The target is an excisionase family DNA binding protein from Flavobacterium, possibly a single domain of it.

Target sequence: MNKEIIPTKYLSRLNASQYLGVSIKTIDRLIRDHRIKAFKLGKRVLIHLDSLTEENINSVKPRF

Starting nanobody, numbered sequentially rather than by an antibody scheme: QVQLVESGGGLVQAGGSLRLSCAASGSSSTFGVMGWYRQAPGKQREVVATSYRNGSTNYADSVKGRFTISRDNDKNTVDLQMNNLKPEDTADYYCRALRISSGGQLVAYWGQGTQVTVSS

This is the structural model for those sequences.
């Protein structure tokens, strides 16, 4: 089986933007609205990997 | 269970083209990152091209302008169009896909590889 667990618990704002397929402004809005979890480490904002669920991914799509 | 299956490799003359394809089976549609790596004999595996869910891409300097990565999220596929191939492109090519599991872990899946041989 060609499967590998990457020992990472947090993503940067940029990496979360790339993974979710949304802008950094949207990442900041999700953090502000408590849709994803984040904390500051110095000047860096780190997003909890386990808060990036498929439900949250689907909820970031445009609504009409 | 997730499996990645590559296809499209083979023997081609220098200056020619090949299109590699990678299909993910047994998976959800939420791979945030998909890409291609290669390993030539006696060398370490290196990144060739990466496609992010936001549509951005990244390429190794050695392939810029010659290779194009594209993905189809509906089919869970990622392709690599390789043009103007050179003997230096000869390698085993591997598909890689990343997702966050239900347990909150970042997981990478690798394909078994497809051989590309470019003859001069």
């Amino acid at each position: 089986m060609n499967k590998e667990i990457i020992p990472t618990k947090y993503l940067s704002r940029l990496n979360a933007s790339q993974y979710l397929g949304v802008s950094i402004k949207t990442i900041d809005r999700l953090i502000r609205d408590h849709r994803i979890k984040a904390f500051k480490l110095g000047k860096r904002v780190l997003i909890h990997l386990d808060s990036l669920t498929e439900e949250n991914i689907n909820s970031v799509k445009p609504r009409f | 269970q997730v499996q990645l299956v590559e296809s499209g490799g083979g023997l081609v003359q220098a200056g020619g083209s090949l299109r590699l394809s990678c299909a993910a089976s047994g998976s959800s549609s939420t791979f945030g990152v998909m890409g291609w790596y290669r390993q030539a004999p006696g060398k370490q595996r290196e990144v060739v091209a990466t496609s992010y869910r936001n549509g951005s891409t990244n390429y190794a300097d050695s392939v810029k302008g010659r290779f194009t990565i594209s993905r189809d999220n509906d089919k869970n596929t990622v392709d690599l169009q390789m043009n103007n191939l050179k003997p230096e492109d000869t390698a085993d090519y591997y598909c890689r896909a990343l997702r966050i599991s239900s347990g909150g872990q970042l997981v990478a899946y690798w394909g078994q590889g497809t051989q590309v041989t470019v003859s001069s």

All structures and outcomes here are computed, and none rests on a binding measurement.

The first variant, Gly32Pro/Leu98Thr/Gln105Asn, scores below the starting nanobody, which remains the parent sequence. In CDR3, Thr98 meets target Tyr19 instead of target Ile6, and the shorter Asn105 only grazes target Ile5, which glutamine rested against. Pro32 in CDR1 also settles against that tyrosine, but Arg53 in CDR2 loses its backbone hydrogen bond to target Gln18. The new contacts apparently do not repay these losses.

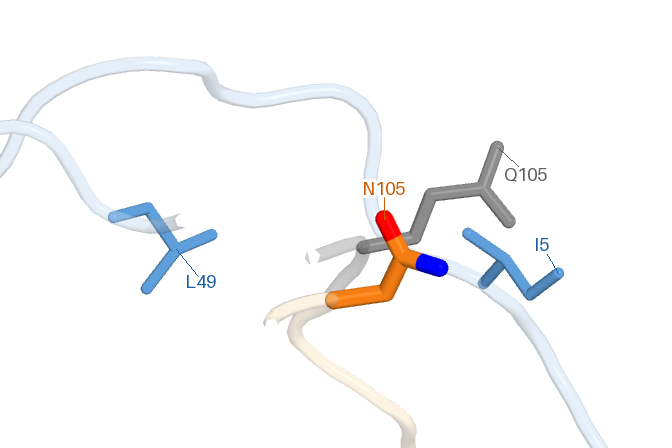
Gln105Asn beside target Ile5 and Leu49, with the old side chain gray, the new one orange and target residues blue. Throughout, dashed lines are the polar contacts of just the one model drawn; the text goes by what most predictions agree on, which may be fewer bonds.

Thr30Val/Tyr52Ala/Arg53Thr/Leu106His is predicted to be severely damaging and yields no reliable binding mode. Alanine removes the ring that lay against target Gln18, threonine shortens a residue that spanned target Tyr19 to Gly21, and histidine brings polarity against target Ile6. Any of these could contribute.

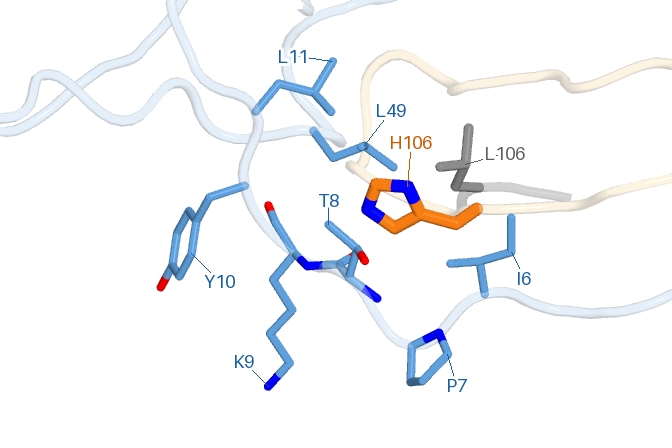
Leu106His, overlaid on the parent pose, near target Ile6, Thr8 and Leu11.

With Tyr52Trp/Arg53Leu/Leu98Glu, the modelled interface improves, and this variant becomes the parent sequence. The broader ring of Trp52 covers target Tyr19 as well as Gln18. Glu98 still touches target Ile6 and adds a hydrogen bond to Tyr19, whose hydroxyl is a natural partner for a carboxylate. Nearby, binder Arg96 forms a salt bridge with target Glu4. These gains seem to outweigh the backbone hydrogen bonds lost at binder positions 53 and 100, although no single substitution can be credited.

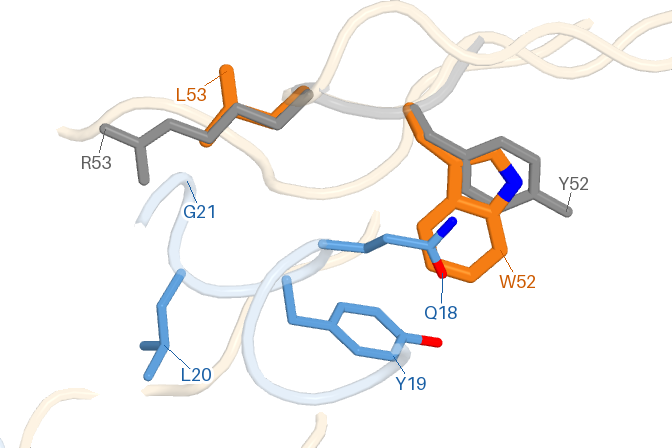
Arg53Leu and Tyr52Trp beside target Gln18 to Gly21, with the old binder overlaid on the new pose.

Gly32Arg/Trp52Val/Ser102Asp/Gly104Tyr scores far below the new parent, with no dependable pose. Valine gives up the aromatic cover over target Gln18 and Tyr19, and aspartate places a negative charge where the binder backbone bonds to target Glu54. Both glycines lie close to the target and may lack room for large replacements.

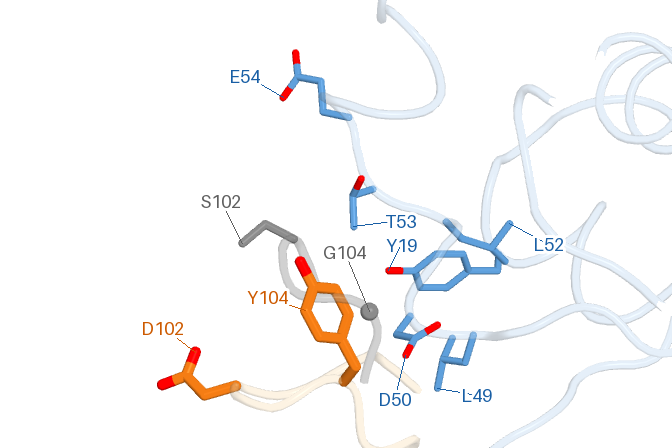
Gly104Tyr and Ser102Asp near target Leu49, Asp50 and Glu54.

Under Arg96Gln/Ala108Gln, the modelled interface deteriorates sharply and the nanobody cannot be placed with confidence. Both positions face target Glu4, Arg96 through its salt bridge and Ala108 through a backbone hydrogen bond. Two neutral glutamines leave this acid without its positive partner, a plausible cost.

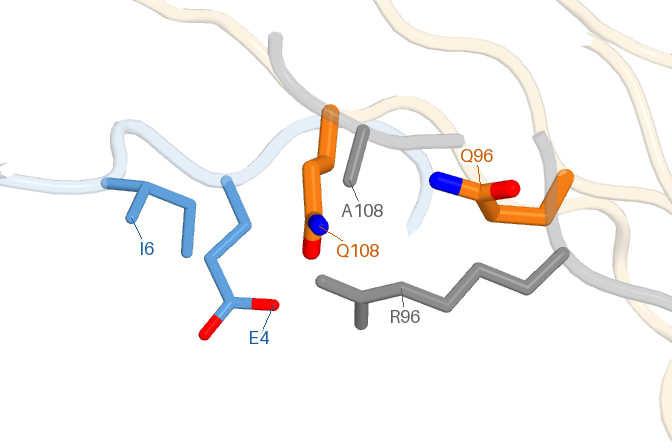
Ala108Gln and Arg96Gln near target Glu4 and Ile6.

Ile100Asp/Gly103Pro/Gly104Arg/Leu106Asp is predicted to be highly damaging, leaving the pose unresolved. In the parent, Ile100 nestles among target Tyr19, Leu20, Leu49 and Leu52, while Leu106 lies against target Ile6 and Tyr19. Burying carboxylates on such hydrophobic surfaces is usually expensive, and replacing both glycines may also restrict the CDR3 turn.

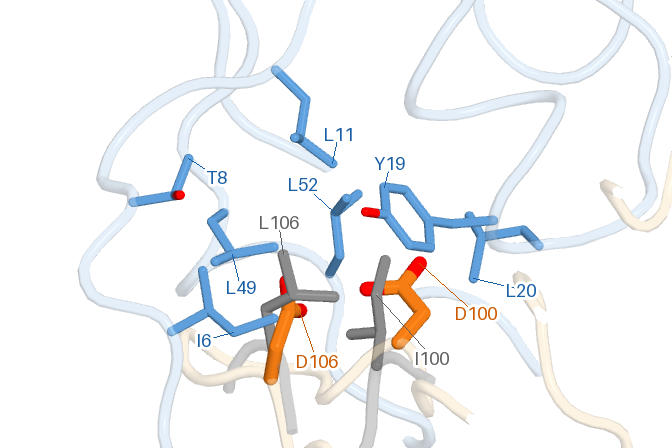
Leu106Asp and Ile100Asp, overlaid on the parent pose, among target Ile6, Tyr19, Leu20, Leu49 and Leu52.

Arg99Lys/Ala108Arg is predicted to be tolerated, scoring about level with the parent sequence, and is not kept. Position 99 has no lasting target contact with either side chain. Arg108 retains the backbone bond and forms a salt bridge with target Glu4, but binder Arg96 loses its own. One charge partner replaces another, which may explain the unchanged outcome.

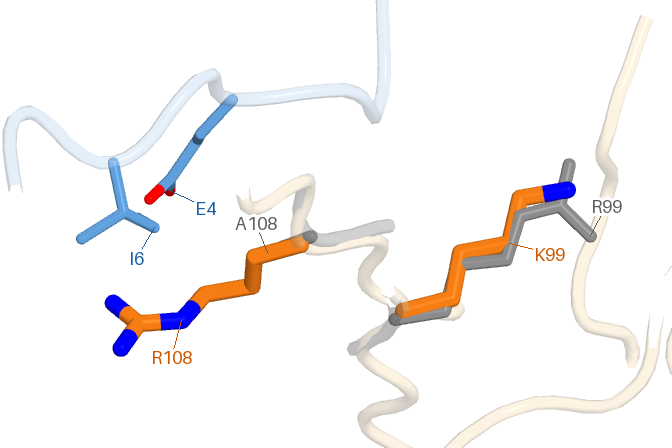
Ala108Arg and Arg99Lys, with target Glu4 and Ile6.

Leu53Ile/Arg99Lys/Gly103Lys/Ala108Arg scores above the parent and replaces it. Arg108 again takes over the salt bridge to target Glu4. Since Arg99Lys/Ala108Arg alone was neutral, the gain appears to require Leu53Ile, Gly103Lys or both. The contacts do not explain it: Ile53 only brushes target Gln18 and Gly21, and Lys103 stays at the fringe of target Asp50 and Thr53, though a loose attraction to the aspartate is conceivable.

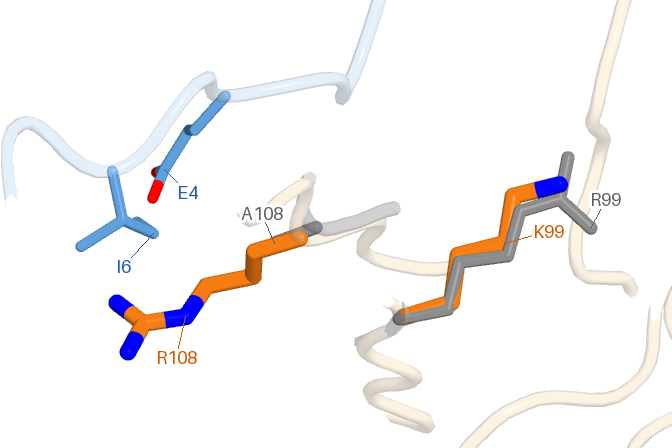
Ala108Arg and Arg99Lys in this variant, beside target Glu4 and Ile6.

Gly32Phe/Ile53Arg/Lys103Arg/Arg108Ala falls far below the updated parent and gives no trustworthy complex. Alanine cannot maintain the salt bridge to target Glu4, and phenylalanine adds bulk close to target Gln18 and Tyr19. The parent sequence itself grew from designs carrying Arg53 and Ala108 that did hold a pose, so suspicion also falls on positions 32 and 103.

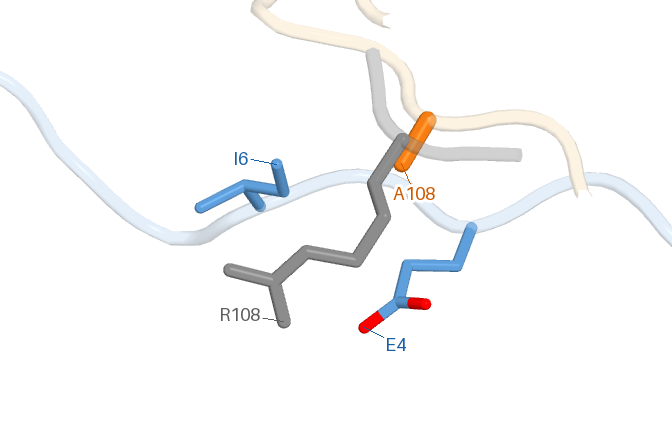
Arg108Ala beside target Glu4 and Ile6.

Val33Phe/Trp52Phe makes the modelled interface deteriorate markedly. Phe33 presses against target Tyr19, which valine only skimmed, while Phe52 keeps that tyrosine but lets go of target Gln18. The pose shifts, and framework Trp110 loses its hydrogen bond to target Glu4. A closer local contact may thus come at the expense of the overall fit.

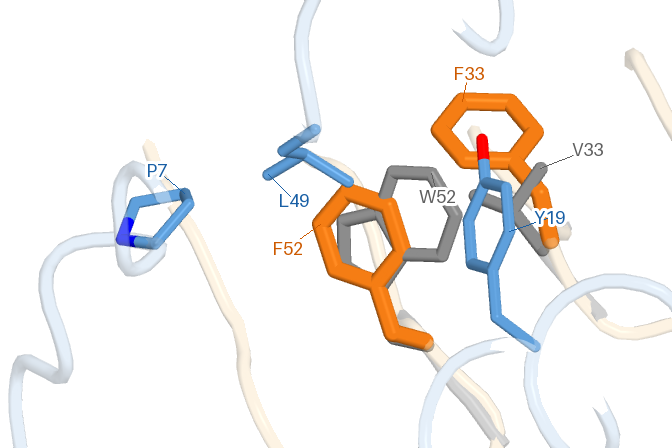
Trp52Phe and Val33Phe around target Tyr19, with the old binder overlaid on the new pose.

Ile53Val/Asn54Lys/Val107Tyr is predicted to be strongly damaging, and no clear binding mode emerges. The two CDR2 residues had only glancing contacts near target Gln18. Val107 rested against target Lys3, between binder residues that pair with the target's N-terminal strand. A large ring might disturb that pairing, but the cause is unresolved.

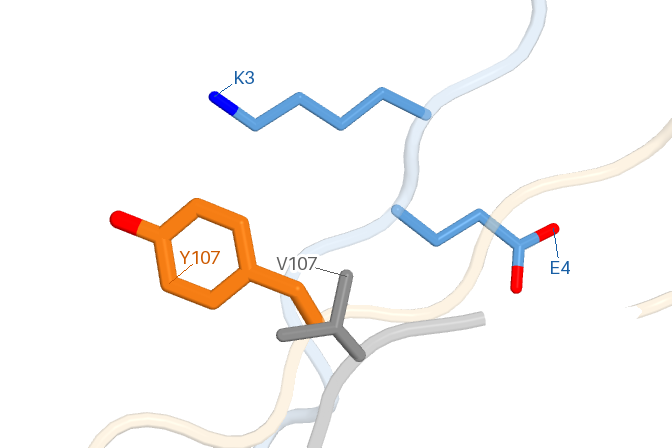
Val107Tyr beside target Lys3 and Glu4.

Ile53Leu/Gly104Thr/Tyr109Leu also scores far below the parent. Leu53 regains contact with target Gly21, Leu109 still meets target Lys3, and Thr104 now leans against target Asp50. However, hydrogen bonds disappear between binder Ser102 and target Glu54, and between binder Trp110 and target Glu4. Adding a side chain at 104 or removing the ring at 109 may unsettle these neighboring anchors.

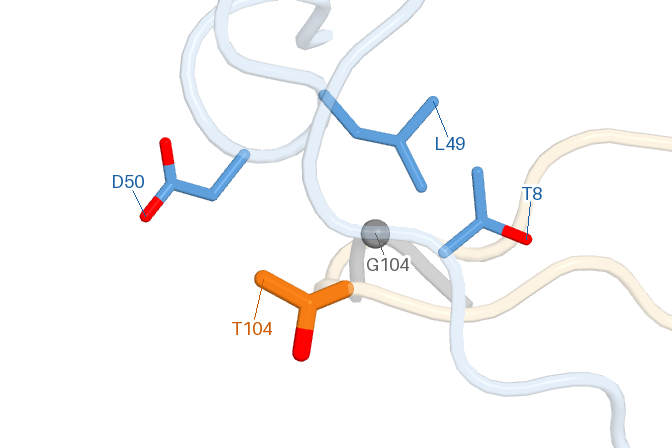
Gly104Thr near target Leu49 and Asp50, with the old binder overlaid on the new pose.

With Trp52Thr/Val107His/Arg108Tyr, the modelled interface deteriorates badly and the pose becomes uncertain. Threonine cannot match tryptophan's reach across target Gln18 and Tyr19, tyrosine lacks the charge to pair with target Glu4, and histidine alters the contact with target Lys3. Two separate parts of the interface are probably weakened at once.

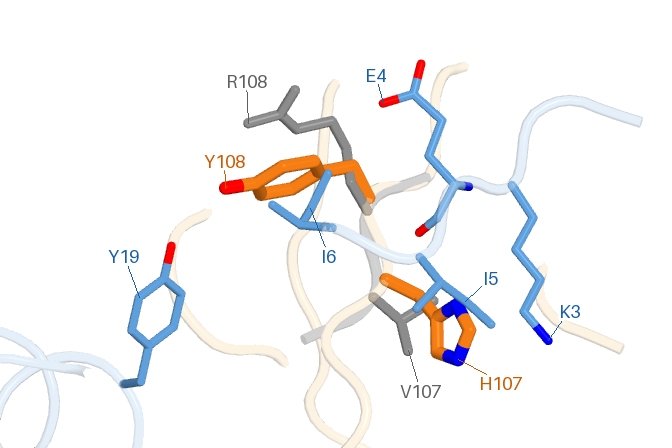
Arg108Tyr and Val107His, overlaid on the parent pose, along target Lys3 to Ile6.

The double reversion Ile53Arg/Arg108Ala scores below the parent sequence, though it holds a pose. Arg53 recovers its backbone bond to target Gln18 and adds a hydrogen bond to the backbone of target Leu20. Meanwhile, Ala108 forfeits the salt bridge to target Glu4, and binder Ile100 loses touch with Leu20. The richer CDR2 contacts seemingly cannot make up for what CDR3 gives away.

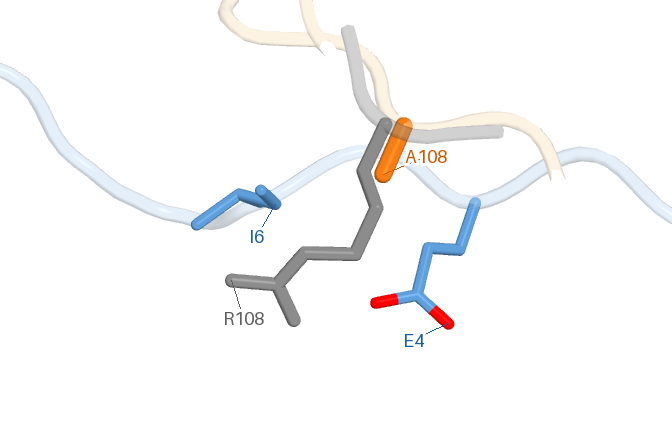
Arg108Ala in the double reversion, with target Glu4 and Ile6.

Ile100Thr/Gln105Tyr is predicted to be very damaging, with no convincing placement on the target. Threonine is branched like isoleucine but smaller and more polar, so it probably fills the patch around target Leu20, Leu49 and Leu52 poorly. Tyrosine also adds bulk where Gln105 lay against target Ile5.

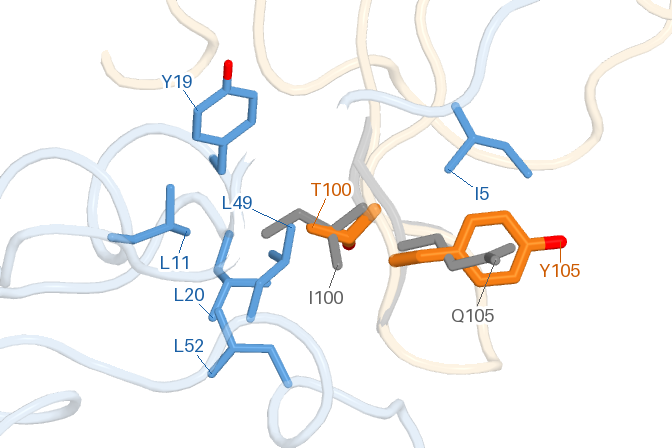
Ile100Thr and Gln105Tyr among target Ile5, Tyr19, Leu20, Leu49 and Leu52.

Ser102Tyr/Val107Thr scores far below the parent and leaves the binding mode undefined. Ser102 bonds to target Glu54 through its backbone, an arrangement that a large ring could crowd. Threonine preserves valine's shape beside target Lys3 but swaps a methyl for a hydroxyl, which may suit the lysine's aliphatic stem less well.

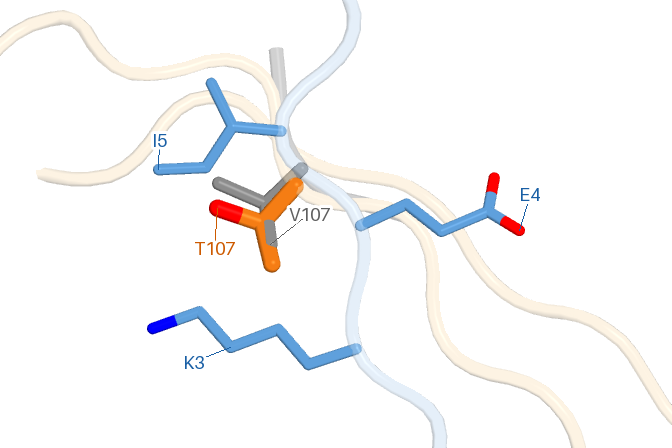
Val107Thr, overlaid on the parent pose, beside target Lys3, Glu4 and Ile5.

Thr30Ile/Asn54Arg is predicted to be advantageous and becomes the parent sequence. Where Asn54 scarcely reached target Gln18, arginine stretches along target Gly21, Val22 and Ser23 and hydrogen bonds to the Val22 backbone. An exposed loop carbonyl is a good acceptor for a guanidinium group. Position 30 makes no persistent contact before or after, so Arg54 is the likelier contributor, although it is not tested alone.

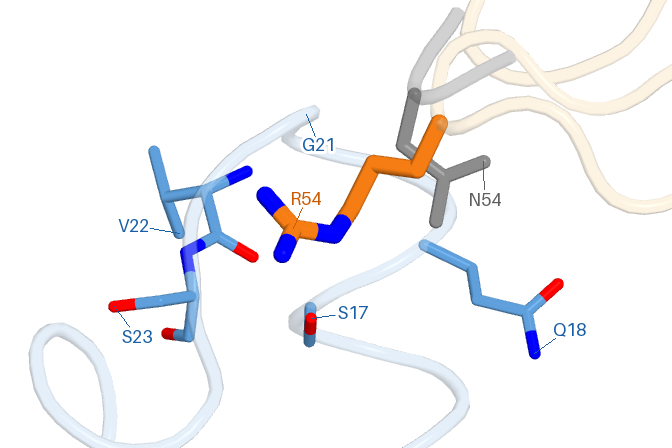
Asn54Arg beside target Gln18, Gly21, Val22 and Ser23.

Ser101Arg/Ser102Arg causes the modelled interface to deteriorate steeply, and no pose is well supported. Ser101 lay at the edge of target Leu52, and Ser102 sat against target Glu54, bonded backbone to backbone. Positive charge looks attractive beside a glutamate, but two long side chains may not fit this close approach.

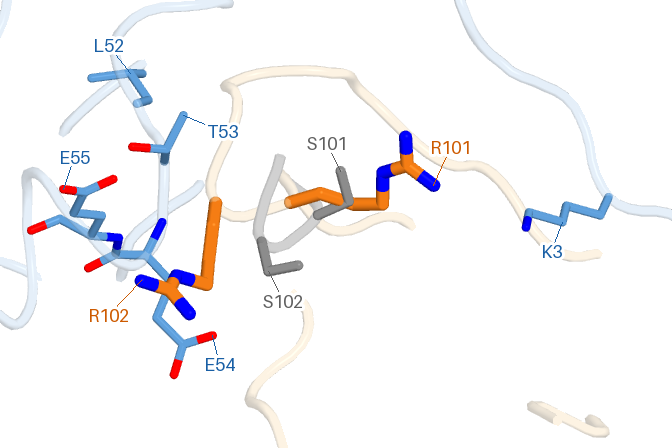
Ser102Arg and Ser101Arg, overlaid on the parent pose, near target Leu52 to Glu55.

Ile53Val/Gly104Lys/Arg108Tyr is predicted to be heavily damaging and produces no credible pose. Valine trims a marginal contact with target Gln18 and Gly21, while tyrosine removes the charge paired with target Glu4. Lysine occupies a glycine position close to target Leu49 and Asp50, where every replacement tried belongs to a much poorer variant.

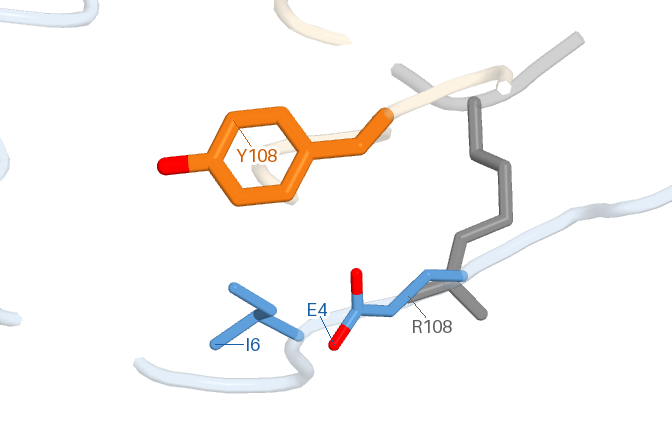
Arg108Tyr beside target Glu4 and Ile6.

The best design is therefore the last parent sequence, carrying Thr30Ile/Tyr52Trp/Arg53Ile/Asn54Arg/Leu98Glu/Arg99Lys/Gly103Lys/Ala108Arg. It scores far above the starting nanobody, and its interface is predicted with confidence.

Final sequence: QVQLVESGGGLVQAGGSLRLSCAASGSSSIFGVMGWYRQAPGKQREVVATSWIRGSTNYADSVKGRFTISRDNDKNTVDLQMNNLKPEDTADYYCRAEKISSKGQLVRYWGQGTQVTVSS

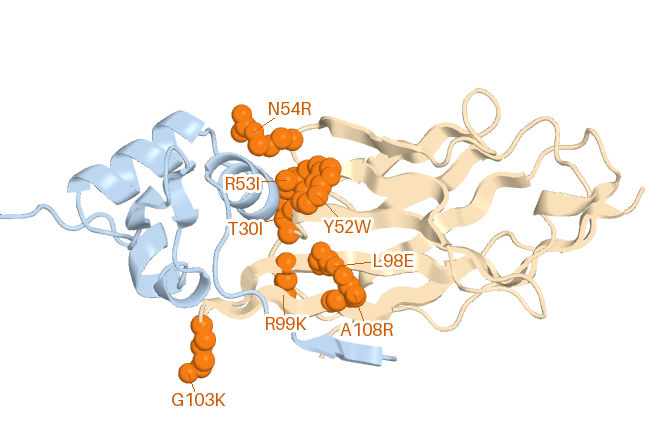
The final complex, with the target pale blue, the binder pale orange and side chains that differ from the start as orange spheres.

The predictions favor a binder that pairs with the target's N-terminal strand through the backbones of Leu106, Arg108 and Trp110, with Val107 and Tyr109 against target Lys3 and a positive side chain for target Glu4. They favor hydrophobic residues at binder positions 100 and 106, covering target Ile6, Tyr19, Leu20, Leu49 and Leu52. Around target Gln18 and Tyr19, the preferred combination is a large aromatic at 52 and a hydrogen bond acceptor at 98, while a long donor at 54 reaches the target Val22 backbone.

The predictions also favor keeping binder positions 32, 101, 102 and 104 small, and preserving the backbone bond from Ser102 to target Glu54. They argue against polar or acidic residues at 100 and 106, a smaller side chain at 52, and leaving target Glu4 without a charge partner. Because every variant combines substitutions, these preferences are inferences from groups of changes.